Designing an antibody against a Paenibacillus YueH family protein

A histidine surrounded by acidic side chains is the landmark of this helical site on a YueH family protein from Paenibacillus. The binder is an antibody Fv, numbered sequentially along each chain. All structures and changes in binding described here come from computation, and none has been measured at the bench.

Target sequence: MLDKPIYVRMALEMLQVNSFESLKDFGSIPVYFANDPYNMLCMIGIPDWRWSYLYSYSRPEEEEGKRLLEALSDRGGPLAVERAEKLAHEISDYMIRFTTTKLKKDY

Starting Fv: VH: EVQLLESGGGLVQPGGSLRLSCAASGFTSDFDAYSWVRQAPGKGLEWVSAILGSAGITYYADSVKGRFTISRDNSKNTLYLQMNSLRAEDTAVYYCAKLKSFTRIIEFWGQGTLVTVSS VL: DIQMTQSPSSLSASVGDRVTITCRASQSIINQLNWYQQKPGKAPKLLIYAASSLQSGVPSRFSGSGSGTDFTLTISSLQPEDFATYYCQQGYEYPLTFGQGTKVEIK

Co-folded model of the target and the binder:
């Protein structure tokens, strides 16, 4: 473990970073995706806003998309509802196309 | 149960325009995604356009880009397809479709409305 | 764009037969494959989503399998009401695309 080639390489493969059209007005806001395949989760983080969400691959995509939208907008979320809705759709598409592939392939 | 009812189809000359409407009822939400799918007589299904959520992210098939516009009126739970510069190959039954939210799964279909483009 | 190829284009079978229909995607779509049934003069109806999930109200004789590029719809014991055309559709990316359809005829 303290020999880091395998652990560091695994962490880099499980960490993805993207930016989204709905956030371009805020400048360069990175959104981080850290897969936890053992728990069927992906941690989604926006460190600039001290915001995070645990995305579950175990729930139906429709249910998880609605939960993500609530976390982005409701009860002190970082975004107004219209922008939160756009980002939730963008993130849900990203999760389906780019993060699910790694988990579904191994699972 | 969700119900979708299309209207506005008919006969139109090439180069003409039509506006299709789709009234949605039942279990609907602001997060709903909708699509238009068409089927030419005796042919298969062709996806046309989608609109995601009340904020309105839109997508179009290449064959209709620049000619068709999808929109929605959330206060009336109504989806629209404005079709301009119509061509003979646009002749089809047009289905209104509701997607499972945040997915690309077509969960509910309307009955369809026929658009005929001919001289 | 992702091309979807179904086979066969048509088939005839007797009541009680096991029927299989295949669908191939031009690139991996992971599990983002849906199946629809369309009876003559009617709108399509969702049967299977996410490759293998059975839509509510659909008889259990319908099942789906596959991942990546190759998918199968199976009717375990064909019934007279299963006379229809079946379409696969990828939901991996826009534009959404359908297979050309498979017509199932009952003898």
């Amino acid at each position: 473990m303290l020999d880091k080639p395998i652990y560091v390489r695994m962490a880099l493969e499980m960490l993805q970073v993207n930016s989204f059209e709905s956030l371009k007005d805020f400048g360069s806001i990175p959104v981080y995706f850290a897969n936890d395949p053992y728990n069927m989760l992906c941690m989604i983080g926006i460190p600039d806003w001290r915001w995070s969400y645990l995305y579950s691959y175990s729930r139906p995509e429709e249910e998880e998309g609605k939960r993500l939208l609530e976390a982005l907008s409701d009860r002190g979320g970082p975004l107004a509802v219209e922008r939160a809705e756009k980002l939730a759709h963008e993130i849900s598409d990203y999760m389906i196309r780019f993060t699910t592939t790694k988990l579904k392939k191994d699972y | 149960e969700v119900q979708l009812l299309e209207s506005g189809g008919g006969l139109v000359q090439p180069g003409g325009s039509l506006r299709l409407s789709c009234a949605a009822s039942g279990f609907t939400s602001d997060f709903d995604a909708y699509s238009w799918v068409r089927q030419a007589p005796g042919k298969g299904l062709e996806w046309v356009s989608a609109i995601l959520g009340s904020a309105g992210i839109t997508y179009y098939a290449d064959s209709v880009k620049g000619r068709f516009t999808i929109s929605r009126d959330n206060s009336k739970n109504t989806l629209y397809l404005q079709m301009n510069s119509l061509r003979a190959e646009d002749t089809a039954v047009y289905y209104c479709a509701k997607l499972k939210s945040f997915t690309r799964i077509i969960e509910f279909w309307g009955q369809g409305t026929l658009v005929t483009v001919s001289s | 764009d992702i091309q979807m190829t179904q086979s066969p284009s048509s088939l005839s079978a007797s009541v009680g037969d096991r029927v299989t229909i295949t669908c191939r995607a031009s690139q991996s779509i992971i599990n983002q494959l849906n199946w629809y049934q369309q009876k003559p003069g009617k709108a399509p109806k969702l049967l299977i989503y996410a490759a293998s999930s059975l839509q509510s109200g659909v008889p259990s004789r319908f099942s789906g399998s596959g991942s990546g590029t190759d998918f199968t719809l199976t009717i375990s014991s064909l019934q007279p009401e299963d006379f229809a055309t079946y379409y696969c559709q990828q939901g991996y990316e826009y534009p959404l695309t359908f297979g050309q359809g498979t017509k199932v005829e009952i003898k």

That histidine is target H89. In the starting model, CDR-H3 lies against it and reaches target E61, E62 and D93. CDR-H2 meets target E85 and K86, while the light chain covers the region around target R97. Binder residues are labelled heavy or light. Each variant is built on the baseline, meaning the best design so far.

Variant 1 combines heavy F102V/R104I with light Y92F. Heavy F102 nestles among target G65, K66, L69, A88, H89 and S92, heavy R104 forms a salt bridge with target D93, and light Y92 hydrogen-bonds to the backbone of target R97. In simulations of the complex, this variant binds far less favorably than the baseline. No reliable pose emerges. It gives up an aromatic ring, a positive charge and a hydroxyl together, so the blame cannot be divided.

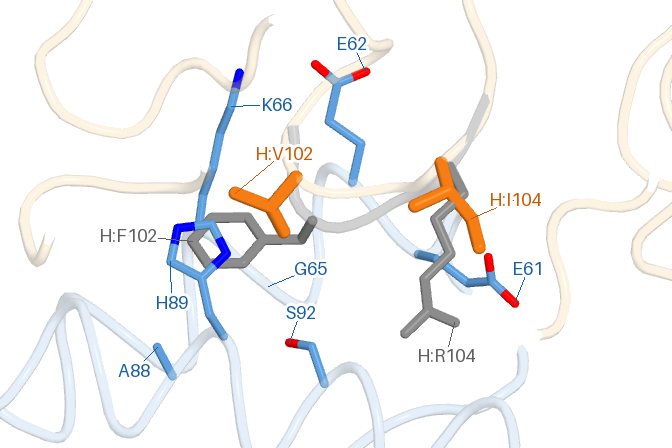
Heavy F102V/R104I laid onto the earlier pose near target E62, K66 and H89, with old side chains gray, new ones orange and target residues blue. Only one of the repeated predictions is pictured each time, with dashes for its possible hydrogen bonds; the text follows the consensus of the predictions, so the two can differ.

Variant 2 is heavy S101N, in CDR-H3. The serine rests against target E62 and hydrogen-bonds to it through the backbone. Predicted affinity decreases sharply, and the model cannot place the binder with confidence. Asparagine has the same backbone to offer, so its larger side chain may be what fits badly.

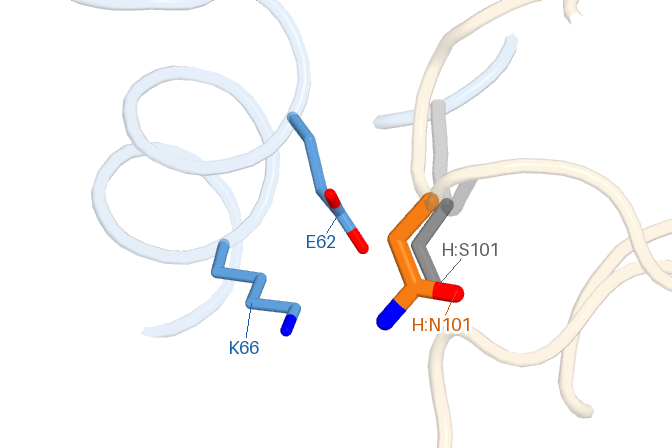
Heavy S101N laid onto the earlier pose, with target E62 and K66.

Variant 3 is light Y92S, in CDR-L3, where the tyrosine lies against target R97 and bonds to its backbone. Computed binding drops steeply, leaving no dependable pose. Serine keeps a hydroxyl, but it probably can neither reach as far nor replace the ring's broad surface against the arginine.

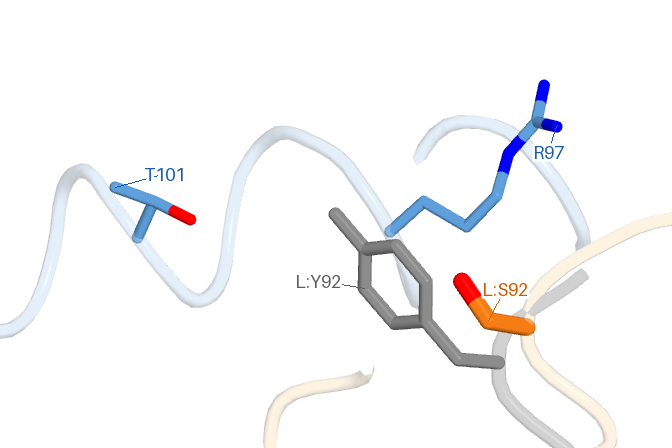
Light Y92S with target R97 and T101.

Variant 4 is heavy F31R/F102Y/T103S. Heavy F31 touches target L69, heavy F102 sits between the helices, and heavy T103 leans on target E61 and E62. The binder's modelled hold loosens greatly, and its placement becomes uncertain. A hydroxyl added at heavy 102 could crowd the pocket, and a methyl removed at heavy 103 could cost packing, but no mutation is isolated here. The starting design remains the baseline.

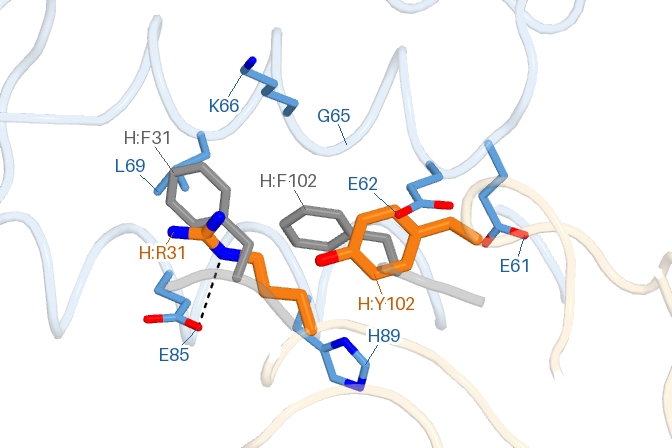
Heavy F102Y/F31R with target residues including E62, K66, L69 and H89.

Variant 5 combines heavy F31K/I105T with light Q32K. Heavy F31 contacts target L69, heavy I105 has no consistent target contact, and light Q32 hydrogen-bonds to target E61 while touching target I96. The model estimates that this set boosts binding, and it becomes the baseline. Heavy K31 now forms a salt bridge with target E70, light K32 pairs with target E61 and D93, and heavy T105 stays off the interface. The pose shifts: heavy S101 gains a hydrogen bond to target H89, heavy S54 loses one to target E85, and heavy F102 leaves target L69. Matching lysines to an acidic surface is a plausible explanation, though the credit belongs to the whole set.

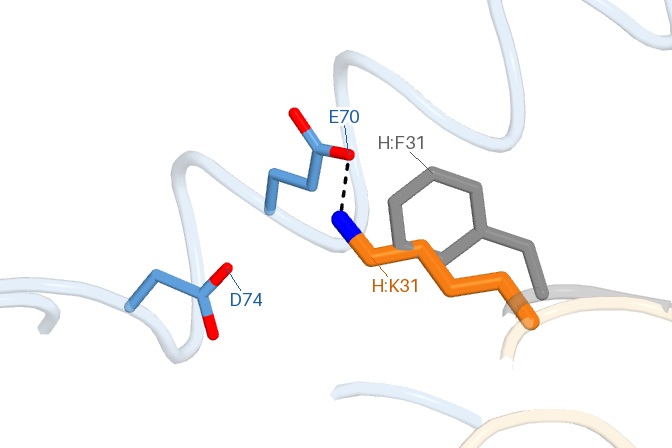
Heavy F31K with target E70 and D74, the old binder laid onto the new pose.

Variant 6 is heavy L52Y/I57L, in CDR-H2. Heavy L52 only grazes target E85 and H89, and heavy I57 rests on target E82 and E85. Were the binder to take on this pair, the expected result would be a large loss of binding. There is no trustworthy pose to inspect. Tyrosine may be too bulky here, or leucine's different branching may disturb the loop.

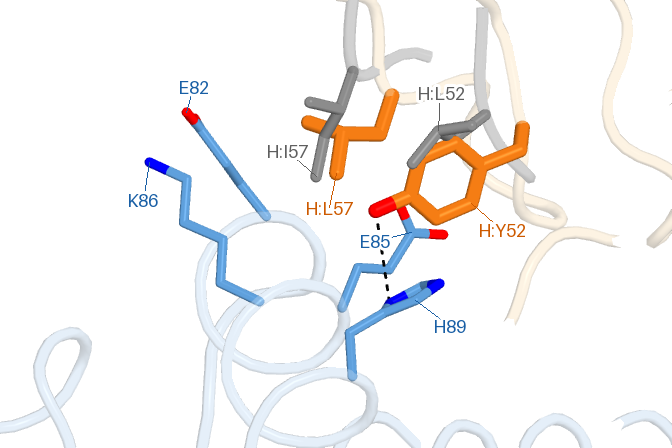
Heavy I57L/L52Y with target E82, E85, K86 and H89.

Variant 7 is heavy F102Q. In the baseline, the phenylalanine contacts target E62, G65, K66, A88, H89 and S92, and its backbone hydrogen-bonds to target E62. In simulations, the variant binds much less favorably than the baseline and finds no convincing pose. This single mutation shows that the position matters in the model. Small target residues such as glycine and alanine probably leave a hollow that a flat, nonpolar ring fills better than a flexible amide.

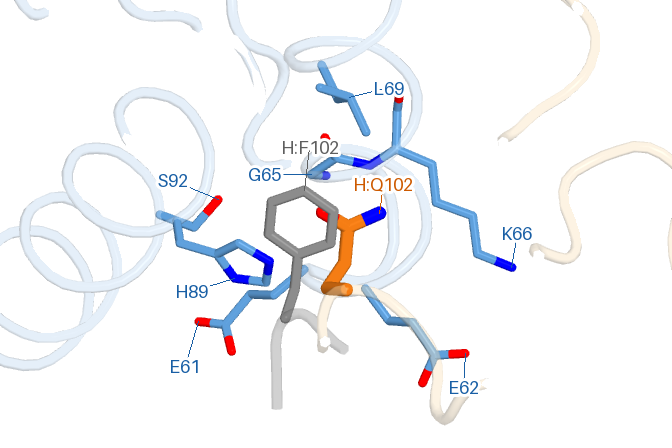
Heavy F102Q with target residues including E62, G65, K66, H89 and S92.

Variant 8 is heavy I57L/F102Q, changing the isoleucine beside target E82 and E85 along with the ring beside target H89. Predicted affinity decreases heavily, again without a reliable pose. The glutamine alone is enough to do that, so all we learn about the leucine is that it does not compensate.

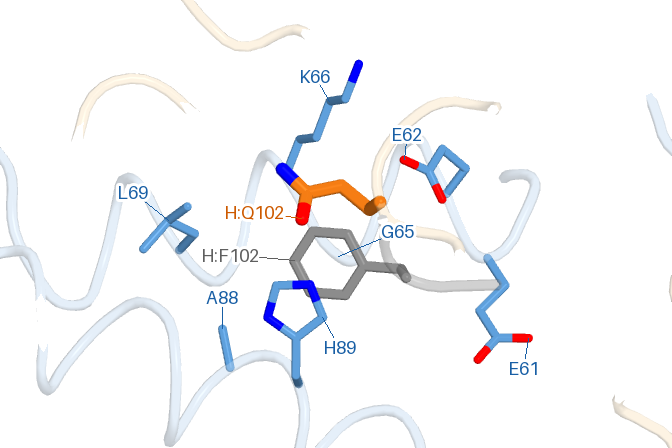
Heavy F102Q laid onto the earlier pose, with target residues including E62, G65, A88 and H89.

Variant 9 is heavy K100L, in CDR-H3. The lysine lies against target E62 without forming a salt bridge. Computed binding rises, and this becomes the baseline. Leucine keeps the contact, while heavy T103 gains a hydrogen bond to target E62 and heavy L52 settles against target E85. The position apparently needs packing more than charge. A lysine near a glutamate is not automatically useful, since partly burying an unpaired charge has a cost.

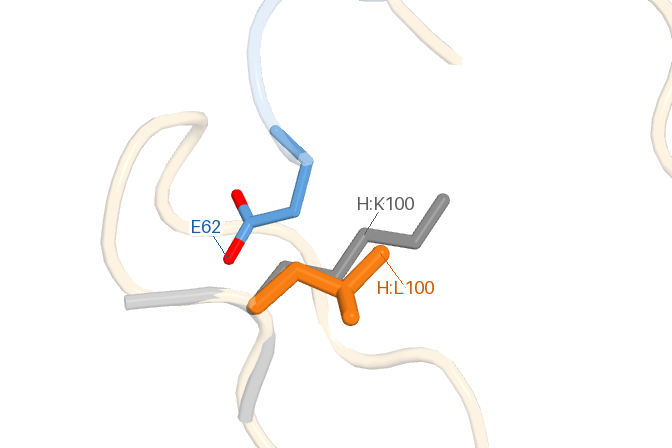
Heavy K100L with target E62.

Variant 10 combines heavy G56S with light E93D. The glycine just brushes target E85, and the glutamate, originally paired with target R97, no longer has a stable contact. The modelled hold tightens, so both mutations are carried forward. Heavy S56 lightly touches target E82, and light D93 lightly touches target R97. Nearby, heavy S54 gains contact with target E82 and light I30 with target R97, but heavy A55 lets go of target E82 and E85, and heavy R104 comes close to the like charge of target R97. These mixed changes do not clearly explain the gain or assign it to either mutation.

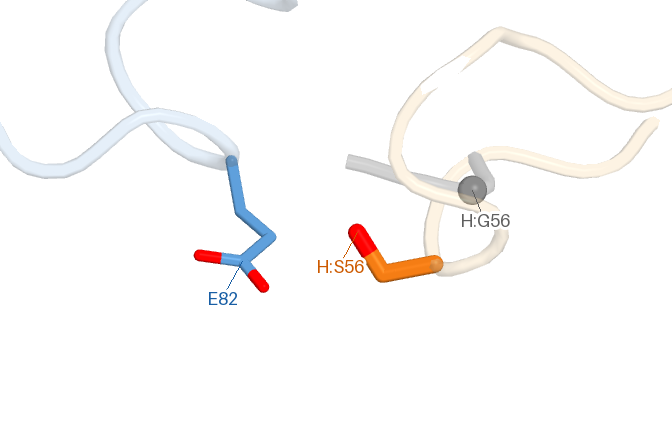
Heavy G56S with target E82, the old binder laid onto the new pose.

Variant 11 is heavy S101N on the current baseline. Here the serine touches and hydrogen-bonds to target H89, besides making its backbone bond to target E62. The model estimates that the mutation greatly diminishes binding. Asparagine keeps the backbone bond but loses the histidine. Hydrogen bonds from heavy T103 to target E62 and from heavy G53 to target E85 also go. Together with variant 2, this suggests a tight space that suits a small side chain.

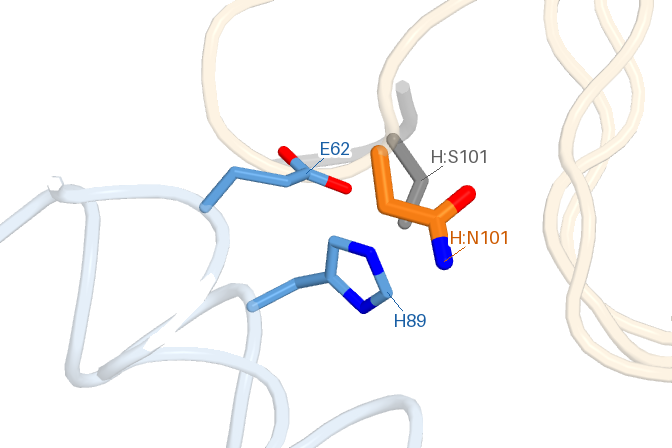
Heavy S101N with target E62 and H89.

Variant 12 is light Y92F alone. The tyrosine lies against target R97 and now hydrogen-bonds to it through its own backbone. Were the binder to adopt this mutation, the predicted result would be a loss of binding. Phenylalanine preserves both interactions, and only the distant contact between heavy S54 and target E82 disappears, so the contacts offer little explanation. Given the serine result, the ring and hydroxyl both seem to contribute.

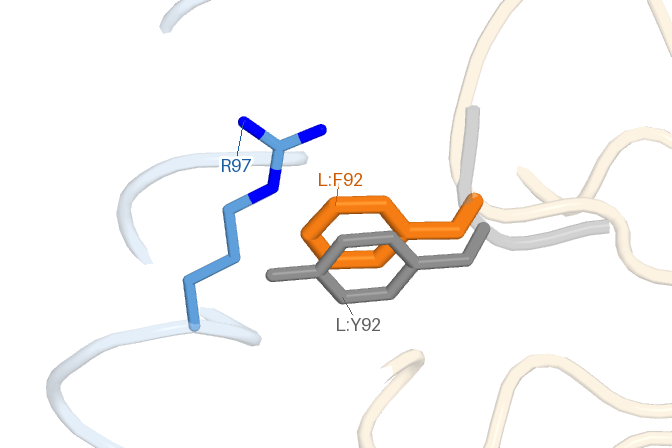
Light Y92F with target R97.

Variant 13 is heavy T103L. The threonine sits against target E61 and E62, bonding to the latter through both backbone and side chain. In simulations, this variant binds far less favorably than the baseline. Leucine keeps the packing and backbone bond but cannot make the side-chain bond. The pose shifts, and heavy S54 loses its contact with target E82 and its backbone bond to target E85. A larger, greasy group probably sits poorly against these carboxylates.

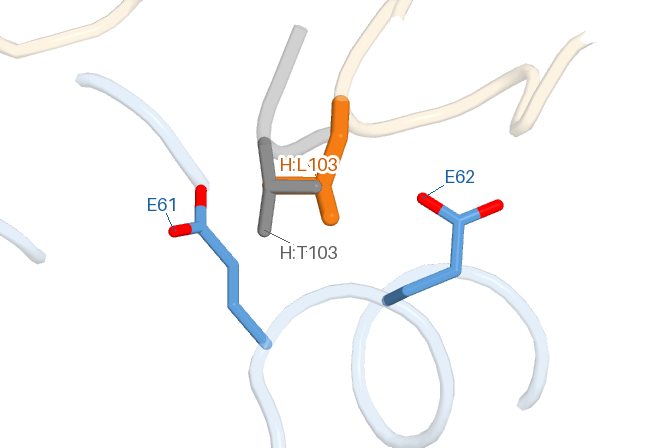
Heavy T103L with target E61 and E62.

Variant 14 is heavy L100G, removing the side chain that rests on target E62. Predicted affinity decreases. Glycine hardly reaches the glutamate, and heavy S101 loses its packing on target H89. A new salt bridge from heavy D32 to target K66 and a new hydrogen bond from heavy S101 to target E62 do not make up the difference. Leucine likely provides useful bulk, and glycine may also leave the loop too flexible.

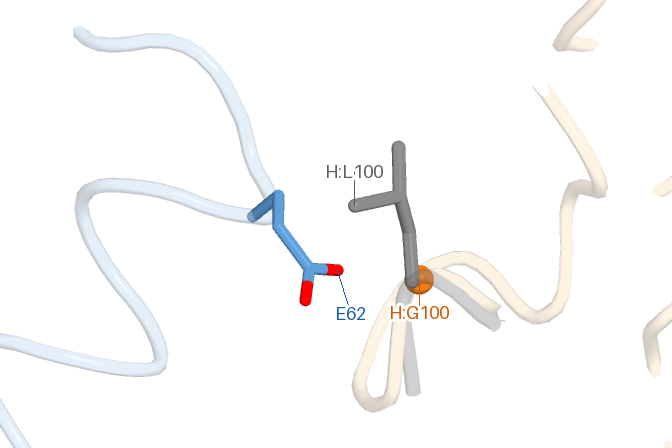
Heavy L100G with target E62.

Variant 15 is light D93Y, replacing the aspartate that skims target R97. Computed binding drops. Tyrosine finds no lasting contact, and CDR-H2 slips: heavy L52 and S54 lose interactions with target E85, although heavy A55 regains target E82. An acid may help near the arginine even without a salt bridge, but the link to the distant loop is unclear.

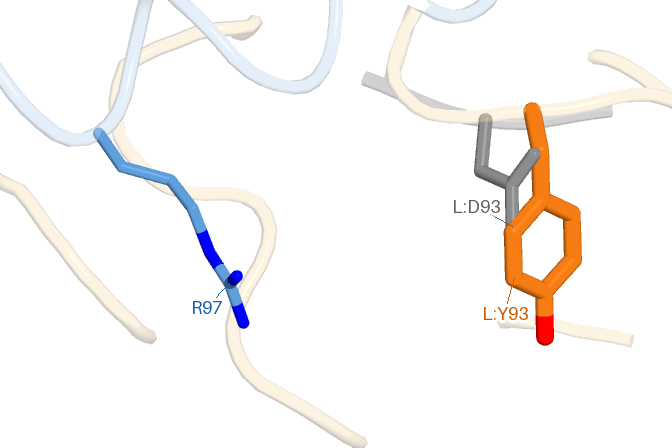
Light D93Y with target R97.

The best design overall is variant 10, carrying heavy F31K/G56S/K100L/I105T and light Q32K/E93D. It is predicted to bind far better than the starting Fv, with a confidently modelled interface.

Final Fv: VH: EVQLLESGGGLVQPGGSLRLSCAASGFTSDKDAYSWVRQAPGKGLEWVSAILGSASITYYADSVKGRFTISRDNSKNTLYLQMNSLRAEDTAVYYCAKLLSFTRTIEFWGQGTLVTVSS VL: DIQMTQSPSSLSASVGDRVTITCRASQSIINKLNWYQQKPGKAPKLLIYAASSLQSGVPSRFSGSGSGTDFTLTISSLQPEDFATYYCQQGYDYPLTFGQGTKVEIK

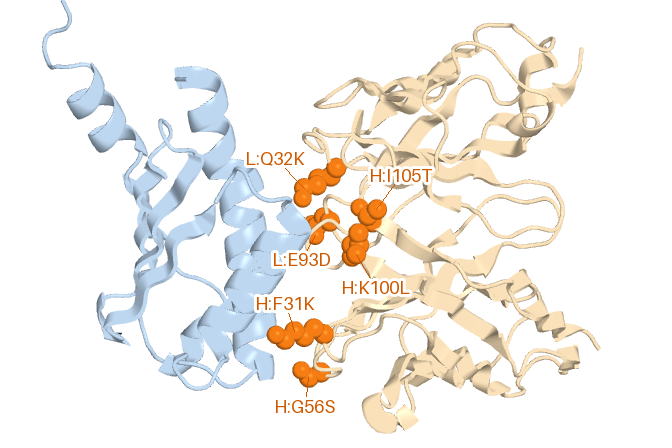
The final complex, with the target pale blue, the binder pale orange and side chains that differ from the start as orange spheres.

So what does this target want? The predictions favor a CDR-H3 closely fitted around target E62 and H89: nonpolar bulk from leucine at heavy 100, a small serine at heavy 101, a phenylalanine ring at heavy 102 and a threonine hydroxyl at heavy 103. Around that core, the favored design pairs heavy K31 with target E70, light K32 with target E61 and heavy R104 with target D93, although none of these charges is tested alone. CDR-H2 holds target E85 through heavy G53 and S54, flanked by heavy L52 and I57. Beside target R97, the predictions prefer tyrosine at light 92, and aspartate over tyrosine at light 93.

They argue against enlarging heavy 101, replacing the heavy 102 ring with an amide, putting leucine at heavy 103, emptying heavy 100 or trimming the tyrosine at light 92. Even on this acidic site, positive charge seems most useful where it can actually form a salt bridge.